# Side-chain substitutions in a nanobody against a cubilin CUB domain

The target was a CUB domain from the cubilin homolog of Drosophila melanogaster.

Target sequence: CGGQFYNTEGIFSNPFYPNNVRNNSECQWIVRVPSNNVVFLTFEVFNLGSKTTCHTDYLQILEQDATGEEREMRRFCGEDNPKYYKSRRSQVLVRFHKTVNYDGIGWVIRFAGV

Starting nanobody, numbered sequentially like the target: QVQLQESGGGLVQAGGSLRLSCATSTHLSDLSLVAWFRQAPGKEREFVAVLLIKDDTADYANSVKNRFTISRDNAKNTVYLQMNSLKPEDTAVYYCAAWLRVNVGNLRNSRLNWGQGTQVTVSS

This is the structural model for those sequences.
Amino acid sequence: CGGQFYNTEGIFSNPFYPNNVRNNSECQWIVRVPSNNVVFLTFEVFNLGSKTTCHTDYLQILEQDATGEEREMRRFCGEDNPKYYKSRRSQVLVRFHKTVNYDGIGWVIRFAGV
Amino acid sequence: QVQLQESGGGLVQAGGSLRLSCATSTHLSDLSLVAWFRQAPGKEREFVAVLLIKDDTADYANSVKNRFTISRDNAKNTVYLQMNSLKPEDTAVYYCAAWLRVNVGNLRNSRLNWGQGTQVTVSS
């Protein structure tokens, strides 16, 4: 599960949105925009369930530095919509972690290179 | 699709103020966000400010924080960029851009729509 994007804009969601599959999973999306741009993300939908499950059911935003090492920039969970994220570099990694107990509505991310 | 038209650019002395307008072809409630970008000659386009339409959350580039303010007028379907304490380095073509709101069940309508730009020149 997950994917790679080489487009200057697009949209993606948790697998099977708006449905929920009861499994343990970790999915990753890689968003690559032109090197003279950064990635602008908006969260059109965001609900990962109760705040009490943030240790298992969460969405990470990561960026790689010039040496290729990953750095977690943000971690989102619960019901509060983060609204947007503006990256520092031209590539963003989005990781979604969930368990069989995950009961969130889901999430939908729109992106553009800006 | 949404059409965007910038206006309000011009020549101003350093320390002066201008207000840019971004008129939209739709009600603002049909948009998810409106943002301002700028491009100086020989430089890459850079982010200036963004307004999230649903709740009026605003954010700004560090270089313009506390000098620029983004706002809107729903009756006129217009988003504004108030630019105060202008510096020569603010000289650029300013563009507005917008996303239409995402309709549930149709995730393919994601194109960022751009205006034509308005020139701002700040003399020293």
């Amino acid at each position: 599960c997950g994917g790679q994007f080489y487009n200057t804009e697009g949209i993606f969601s948790n697998p099977f949105y708006p449905n929920n599959v009861r499994n343990n999973s970790e999915c990753q999306w890689i968003v690559r925009v032109p090197s003279n741009n950064v990635v602008f993300l908006t969260f059109e939908v965001f609900n990962l369930g109760s705040k009490t499950t943030c240790h298992t059911d969460y969405l990470q935003i990561l960026e790689q530095d010039a040496t290729g090492e990953e750095r977690e920039m943000r971690r989102f969970c619960g019901e509060d919509n983060p609204k947007y994220y503006k990256s520092r570099r031209s590539q963003v990694l989005v990781r979604f972690h969930k368990t069989v107990n995950y009961d969130g509505i889901g999430w939908v991310i729109r992106f553009a290179g800006v | 699709q949404v059409q965007l038209q910038e206006s309000g650019g011009g020549l101003v002395q350093a320390g002066g103020s201008l207000r840019l307008s971004c008129a939209t072809s739709t009600h603002l409630s049909d948009l998810s966000l409106v943002a301002w970008f700028r491009q100086a000659p020989g430089k890459e386009r850079e982010f200036v400010a963004v307004l999230l339409i649903k709740d009026d959350t605003a954010d700004y580039a560090n270089s313009v924080k506390n000098r620029f303010t983004i706002s809107r007028d729903n009756a006129k379907n217009t988003v504004y960029l108030q630019m105060n304490s202008l510096k020569p380095e603010d000289t650029a073509v300013y563009y507005c851009a917008a996303w239409l709101r995402v309709n549930v069940g149709n995730l393919r309508n994601s194109r960022l729509n751009w205006g034509q730009g308005t020139q701002v020149t700040v003399s020293s």

All structures and binding effects described here came from computational prediction rather than measurement.

## CDR3 and CDR1 against the target's strands

The first variant was V102N/R108E/R111Y. In the binder's CDR3, Val102 rested against target Ile11 and Glu44, Arg108 grazed Ile11, and Arg111 formed a salt bridge with target Glu9. Compared with the starting sequence, this variant showed a predicted loss of affinity. Asn102 kept only Ile11, Glu108 made no lasting contact, and Tyr111 touched Glu9 without a charge pair. Binder Leu33 and Trp99 also left target Phe40, so reduced nonpolar contact may have contributed.

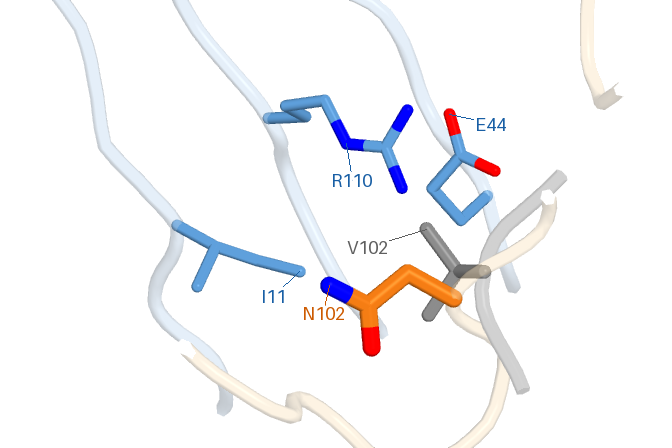
V102N beside target Ile11, Glu44 and Arg110, with the old side chain gray, the new one orange and target residues blue. Here and below, any dashes link polar atoms that lie close in one sampled model; the text counts only contacts that most of the models share.

L33D replaced a CDR1 leucine that lay against target Phe40. The result was a steep decline in predicted binding, and the starting sequence remained the parent sequence. The variant could not be placed reliably on the target. A carboxylate is costly to strip of water, and an aromatic neighbor probably offered little compensation.

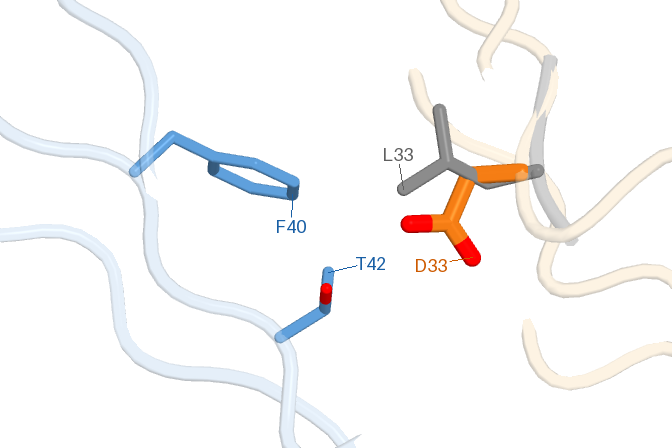
L33D, laid onto the earlier design's pose, near target Phe40 and Thr42.

A58T/W99Y/R111T changed CDR2 Ala58, which had no stable target contact, the salt-bridging Arg111, and CDR3 Trp99, which spanned target Phe40, Thr42, Arg110, Phe111 and Ala112. With these in place, the binder was expected to bind less well. Thr58 stayed clear of the target, and Thr111 hydrogen-bonded to Glu9. Tyr99 touched Arg110 and hydrogen-bonded to the backbone of target Phe111, but its smaller ring covered less of the patch, a possible source of the loss.

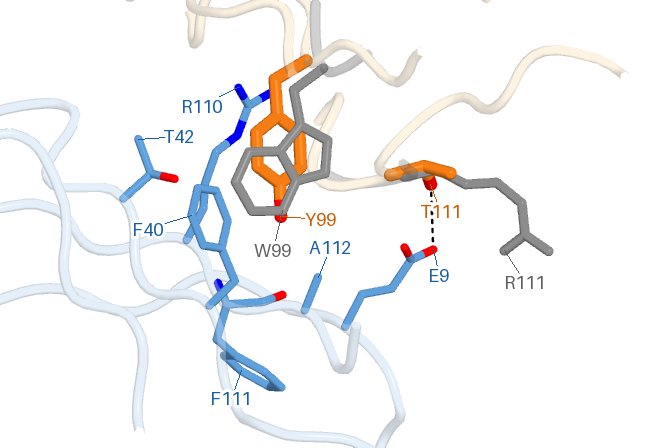
W99Y/R111T with target Glu9, Phe40, Thr42, Arg110, Phe111 and Ala112.

W99D/L100Y/L107N altered the same tryptophan, along with Leu100, whose backbone hydrogen-bonded to target Arg110, and Leu107, which leaned on target Ile11 and Val108. Relative to the parent sequence, it showed a large predicted loss of affinity. No dependable complex emerged. Replacing large hydrophobic side chains with small polar ones at 99 and 107 was a likely cause, though the effects could not be separated.

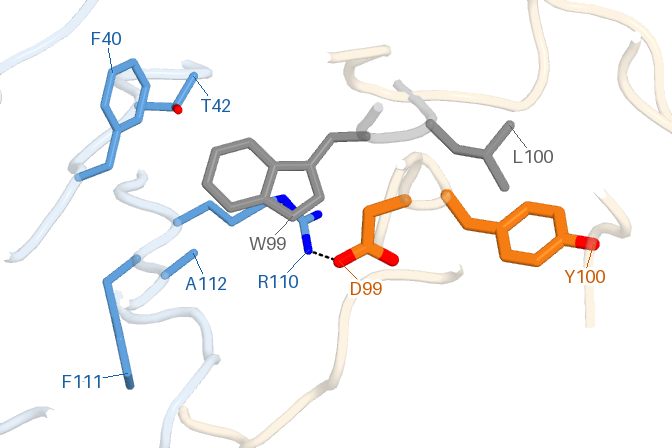
W99D/L100Y near target Phe40, Thr42, Arg110, Phe111 and Ala112.

In D55E/R108K/L112Y, CDR2 Asp55 had formed a salt bridge with target Lys83, Arg108 had brushed target Ile11, and CDR3 Leu112 had made a backbone hydrogen bond to target Glu9. Introducing the three brought a sharp fall in predicted binding. The binder's placement was too uncertain to show why, even though both charges were conserved.

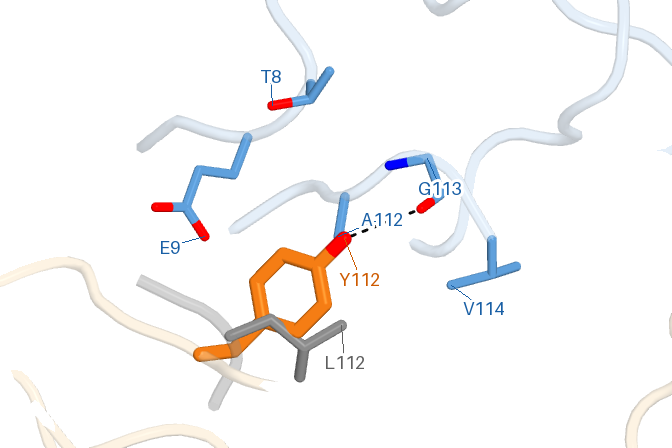
L112Y near target Glu9, Ala112 and Val114.

## CDR3 from target Glu9 to Val45

R111K exchanged the arginine paired with target Glu9 for lysine. With it in place, the binder was predicted to bind better, and it became the parent sequence. Lys111 still touched Glu9, but without the salt bridge. Elsewhere, binder Val104 reached target Val45, and binder Asn109 met target Ile11 and hydrogen-bonded to Arg110, while Trp99 lost Phe40. The gain seemed to come from the loop settling differently, which showed that a salt bridge need not be worth keeping.

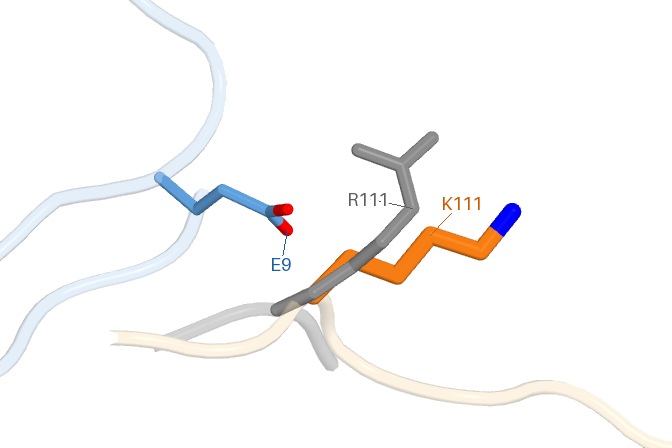
R111K beside target Glu9.

L112F replaced a leucine that now only skimmed target Glu9, Ala112 and Val114. Against the parent sequence, this variant showed a predicted gain in affinity and was carried forward. Phe112 sat against Ala112 and Val114, and binder Val50 picked up target Tyr84. The larger ring probably reached a nonpolar surface that leucine had left poorly covered.

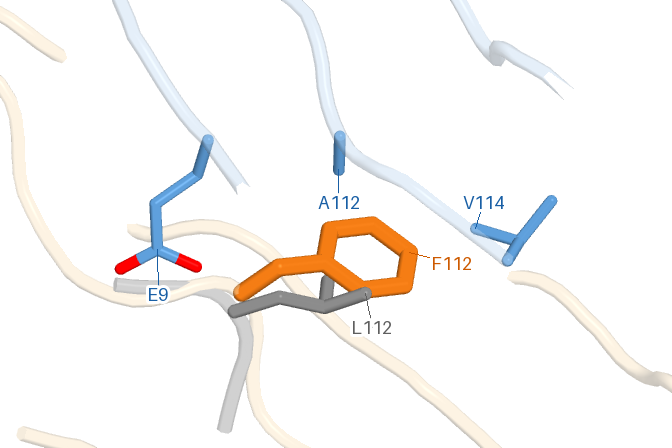
L112F with target Glu9, Ala112 and Val114.

V104G removed the CDR3 side chain touching target Val45. Predicted binding declined. Gly104 had no persistent contact, and the hydrogen bond from binder Asn109 to target Arg110 disappeared, although Leu33 gained target Thr42. Glycine probably both gave up a hydrophobic contact and loosened the loop.

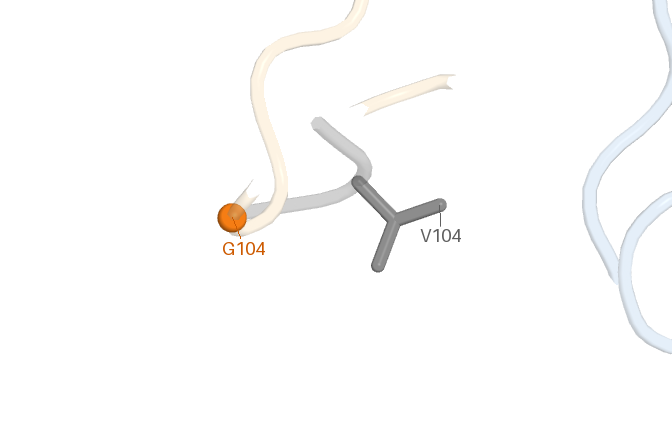
V104G, with the old binder laid onto the new pose and no target residue close enough to draw.

L107R/K111R changed Leu107, now against target Ile11, Tyr17 and Val108, and restored arginine beside target Glu9. With both in place, the binder was expected to bind much worse. Arg107 found no stable partner, and Arg111 touched Glu9 without recovering the salt bridge. Binder Val104 lost Val45, and Asn109 lost its hydrogen bonds to target Gly10 and Arg110. A charge probably suited the hydrophobic site at 107 poorly, but reversing a favorable substitution may also have cost something.

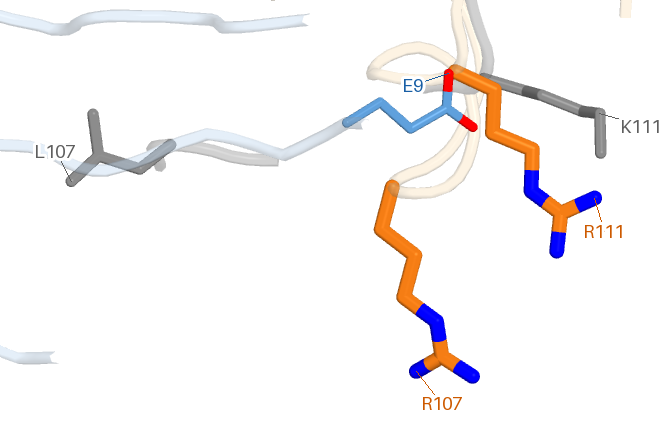
L107R/K111R near target Glu9, with the old binder laid onto the new pose.

F112V shrank the side chain lying on target Ala112 and Val114. Compared with the parent sequence, the variant showed a large predicted drop in affinity. It had no trustworthy binding geometry. Valine was presumably too short to reach the patch, consistent with leucine's marginal contact there.

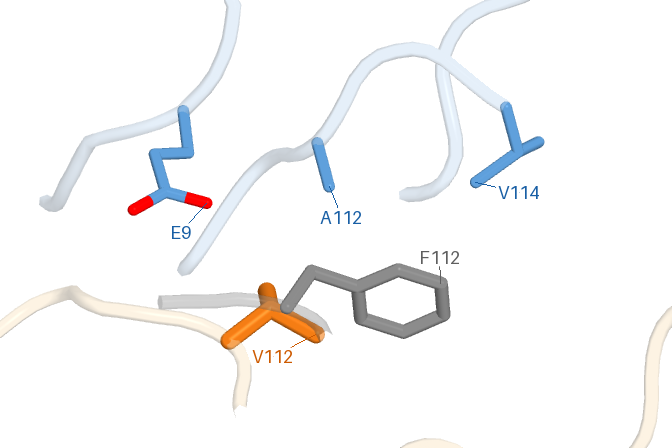
F112V near target Glu9, Ala112 and Val114.

R101Y/K111R replaced CDR3 Arg101, in glancing contact with target Arg110, and Lys111, next to target Glu9. The pair produced a steep decline in predicted binding. Tyr101 did not engage the target, and Arg111 only grazed Glu9 and Arg110. Binder Val102 lost target Ile11 and Glu44, and Thr57 lost its hydrogen bond to target Lys83. New contacts from binder Ser32, Leu33 and Val104 apparently did not compensate. Arginine at 111 was again suspect, but was not isolated here.

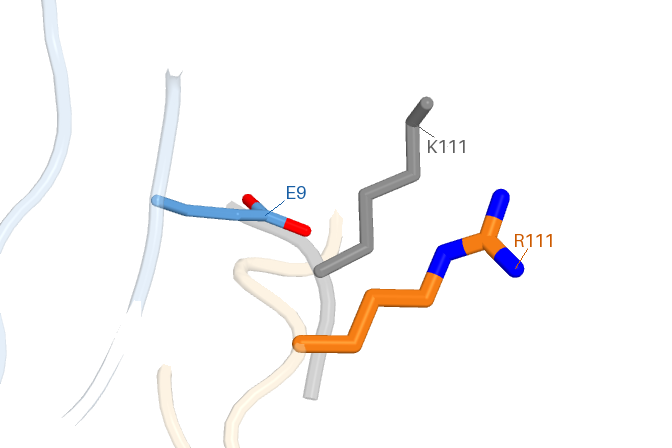
K111R beside target Glu9.

## CDR2 and the target's Lys83 to Lys86 segment

T57I/D59N changed two CDR2 residues: Thr57 had touched and hydrogen-bonded to target Lys83, and Asp59 had done the same with target Tyr84. With both in place, the binder was predicted to bind better, and this became the parent sequence. Ile57 lay against Lys83 and Tyr84, while Asn59 touched target Phe40 and hydrogen-bonded to Lys86. Binder Val50 and Leu52 also reached Phe40, and framework Phe47 took over target Val114 from Phe37. Isoleucine plausibly suited the lysine's aliphatic stem and the tyrosine ring, although the credit belonged to the pair.

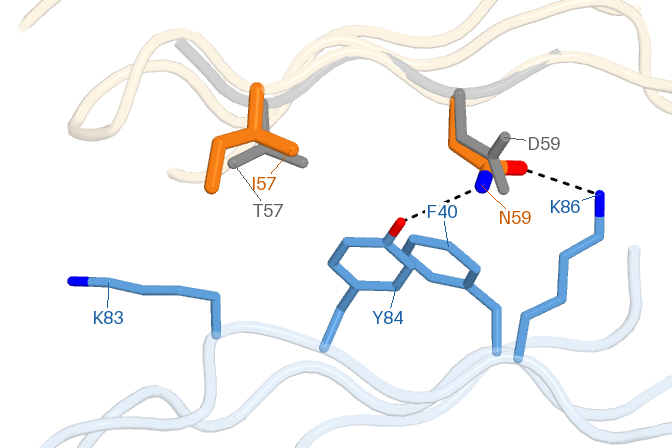
T57I/D59N with target Phe40, Lys83, Tyr84 and Lys86, the old binder laid onto the new pose.

I57Y/N59Y/S110T enlarged both of those residues and CDR3 Ser110, which touched target Gly10 and Ile11. Relative to the parent sequence, it showed a large predicted loss of affinity. Tyr57 hydrogen-bonded to Tyr84 but left Lys83, Tyr59 touched Phe40 and Lys86 without a hydrogen bond, and Thr110 kept only Ile11. The backbone hydrogen bond from binder Tyr60 to target Lys86 also vanished, suggesting that the bulky rings hindered close approach.

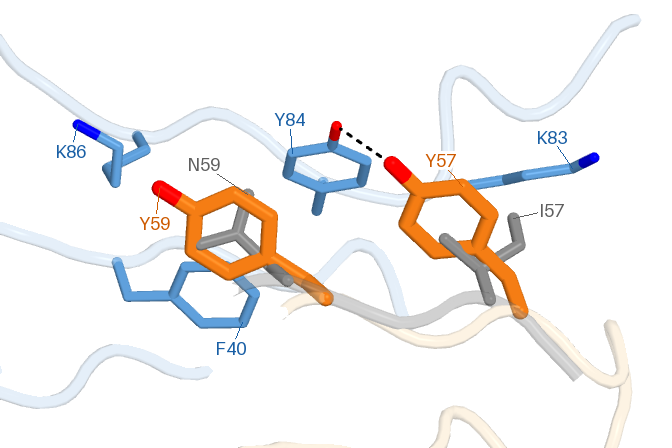
I57Y/N59Y with target Phe40, Lys83, Tyr84 and Lys86.

## The loops across the central face

L33Q/V102Y replaced Leu33, by now only brushing target Thr42, and Val102, which sat against target Glu44 and Arg110. Predicted binding fell sharply. No reliable arrangement was found for the complex. Either a polar group at 33 or crowding at 102 could have been responsible.

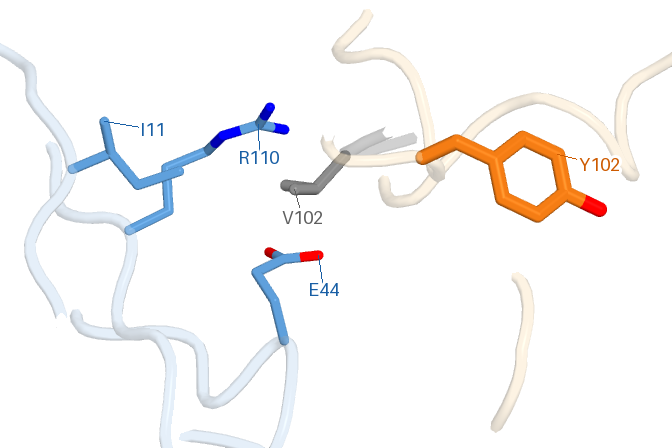
V102Y, laid onto the earlier design's pose, near target Ile11, Glu44 and Arg110.

D55E/I57K lengthened the aspartate paired with target Lys83 and replaced the isoleucine resting on Lys83 and Tyr84. With these in place, the binder was expected to bind far less well. Glu55 kept the salt bridge, but Lys57 made no lasting contact. The binder shifted, pulling its Val50 and Leu52 off target Phe40. Lost packing and repulsion between Lys57 and target Lys83 offered a reasonable explanation.

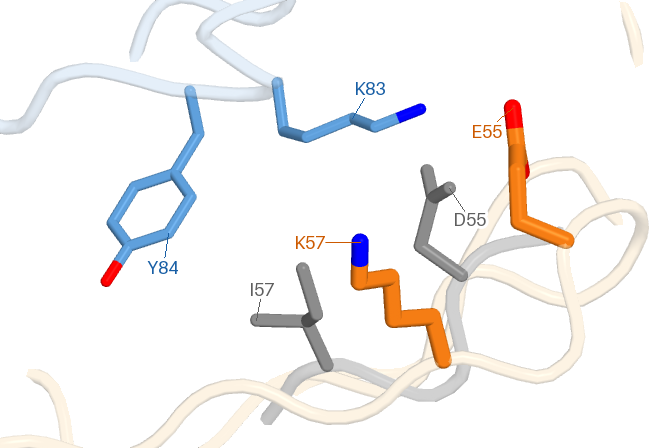
D55E/I57K beside target Lys83 and Tyr84.

L33G removed the side chain that lightly touched target Thr42. Compared with the parent sequence, the variant showed a large predicted loss of affinity. Gly33 was out of contact, binder Leu52 lost target Phe40, and Trp99 left target Phe111 and Ala112 while gaining a hydrogen bond to target Glu44. So large an effect from so slight a contact suggested that Leu33 supported the neighboring loops, which would also fit the aspartate and glutamine variants.

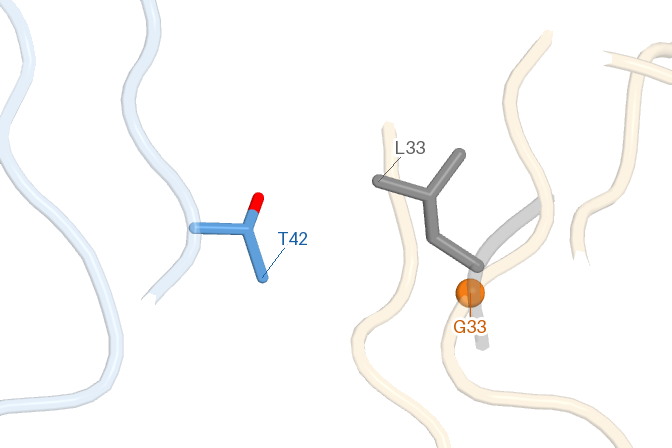
L33G near target Thr42.

L52P/D55S/S110G changed CDR2 Leu52, which lay against target Phe40, Lys83 and Tyr84, the salt-bridging Asp55, and Ser110, beside target Gly10 and Ile11. Together they brought a steep decline in predicted binding. The modelled complex was too uncertain to interpret. Serine could not preserve the charge pair, and proline and glycine may have disturbed their loops.

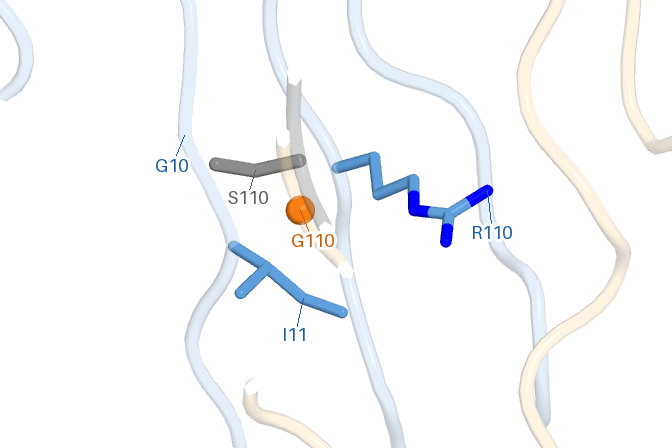
S110G near target Gly10, Ile11 and Arg110.

W99Y/V102L/V104G altered Trp99, on target Thr42, Arg110, Phe111 and Ala112, and Val102, on target Glu44 and Arg110, plus Val104, which no longer had a stable contact. With all three in place, the binder was predicted to bind much worse. It found no well-defined position. This agreed with the earlier losses involving W99Y and V104G, but revealed little about leucine at 102.

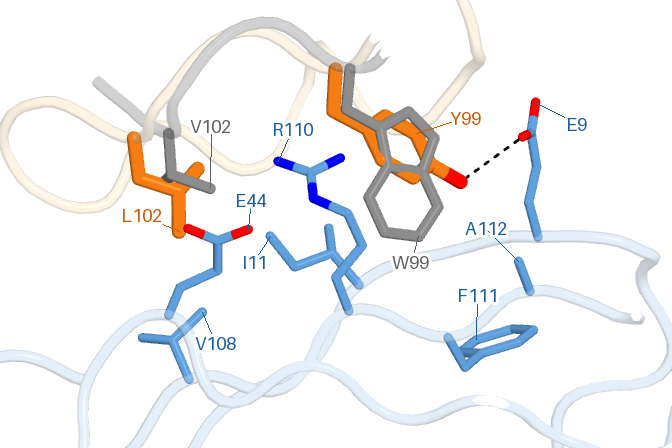
W99Y/V102L near target Ile11, Glu44, Arg110, Phe111 and Ala112.

R101K/G105I/N109Y changed three CDR3 residues: Arg101 grazed target Arg110, Gly105 had no stable contact, and Asn109 made a backbone hydrogen bond to Arg110. Against the parent sequence, this variant showed a predicted gain in affinity and was kept. Lys101 still only grazed Arg110 and Ile105 stayed off the target, but Tyr109 lay over target Gly10 and Ile11. Binder Leu107 gave up Ile11, and Asn59 moved from target Phe40 toward Tyr84 and Lys86. A flat ring can approach closely where glycine leaves a surface open, so Tyr109 was a plausible contributor, though it was never tested alone.

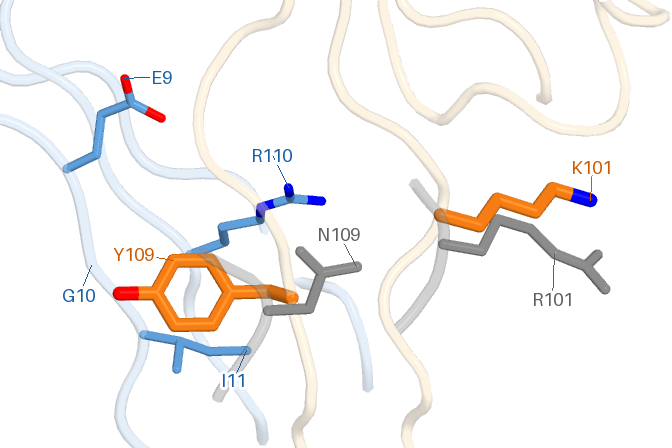
R101K/N109Y with target Glu9, Gly10, Ile11 and Arg110.

## The complete interface

That variant was the best overall, carrying T57I/D59N/R101K/G105I/N109Y/R111K/L112F. Its interface was modelled with confidence, and its predicted binding was far better than that of the starting nanobody.

Final sequence: QVQLQESGGGLVQAGGSLRLSCATSTHLSDLSLVAWFRQAPGKEREFVAVLLIKDDIANYANSVKNRFTISRDNAKNTVYLQMNSLKPEDTAVYYCAAWLKVNVINLRYSKFNWGQGTQVTVSS

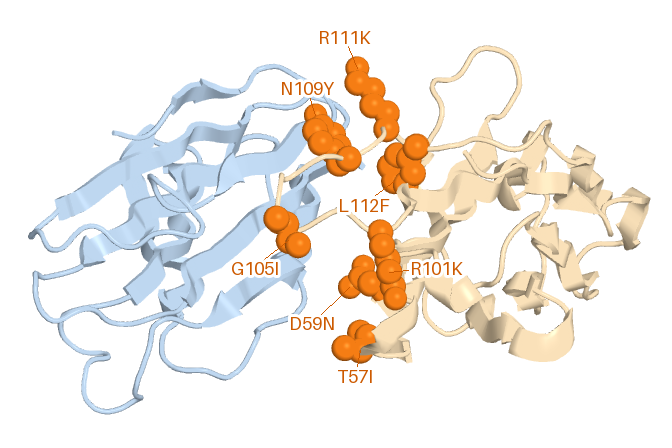
The final complex, with the target pale blue, the binder pale orange and the side chains that differ from the start shown as orange spheres.

## What the target wants from a binder

In CDR3, the predictions favored broad rings on the target's strands: binder Trp99 across target Thr42, Arg110, Phe111 and Ala112, Phe112 against target Ala112, and, less certainly, Tyr109 over target Gly10 and Ile11. Aliphatic residues filled in around them, with binder Val102 at target Ile11 and Glu44, Val104 at Val45, and Leu107 at Tyr17 and Val108. Beside target Glu9, lysine at binder position 111 was preferred to arginine.

In CDR2, they favored hydrophobic Leu52 and Ile57 against target Lys83 and Tyr84, with Leu52 also covering Phe40. Short polar side chains completed the site: binder Asp55 paired with Lys83, and Asn59 hydrogen-bonded to Tyr84 and Lys86. In CDR1, Leu33 was worth keeping despite its slight contact.

The clearest things to avoid, because single substitutions isolated their predicted cost, were aspartate or glycine at binder position 33, glycine at 104 and valine at 112. Combined variants also argued against shrinking Trp99, making 107 polar or charged, placing lysine at 57, and crowding 57 and 59 with tyrosines.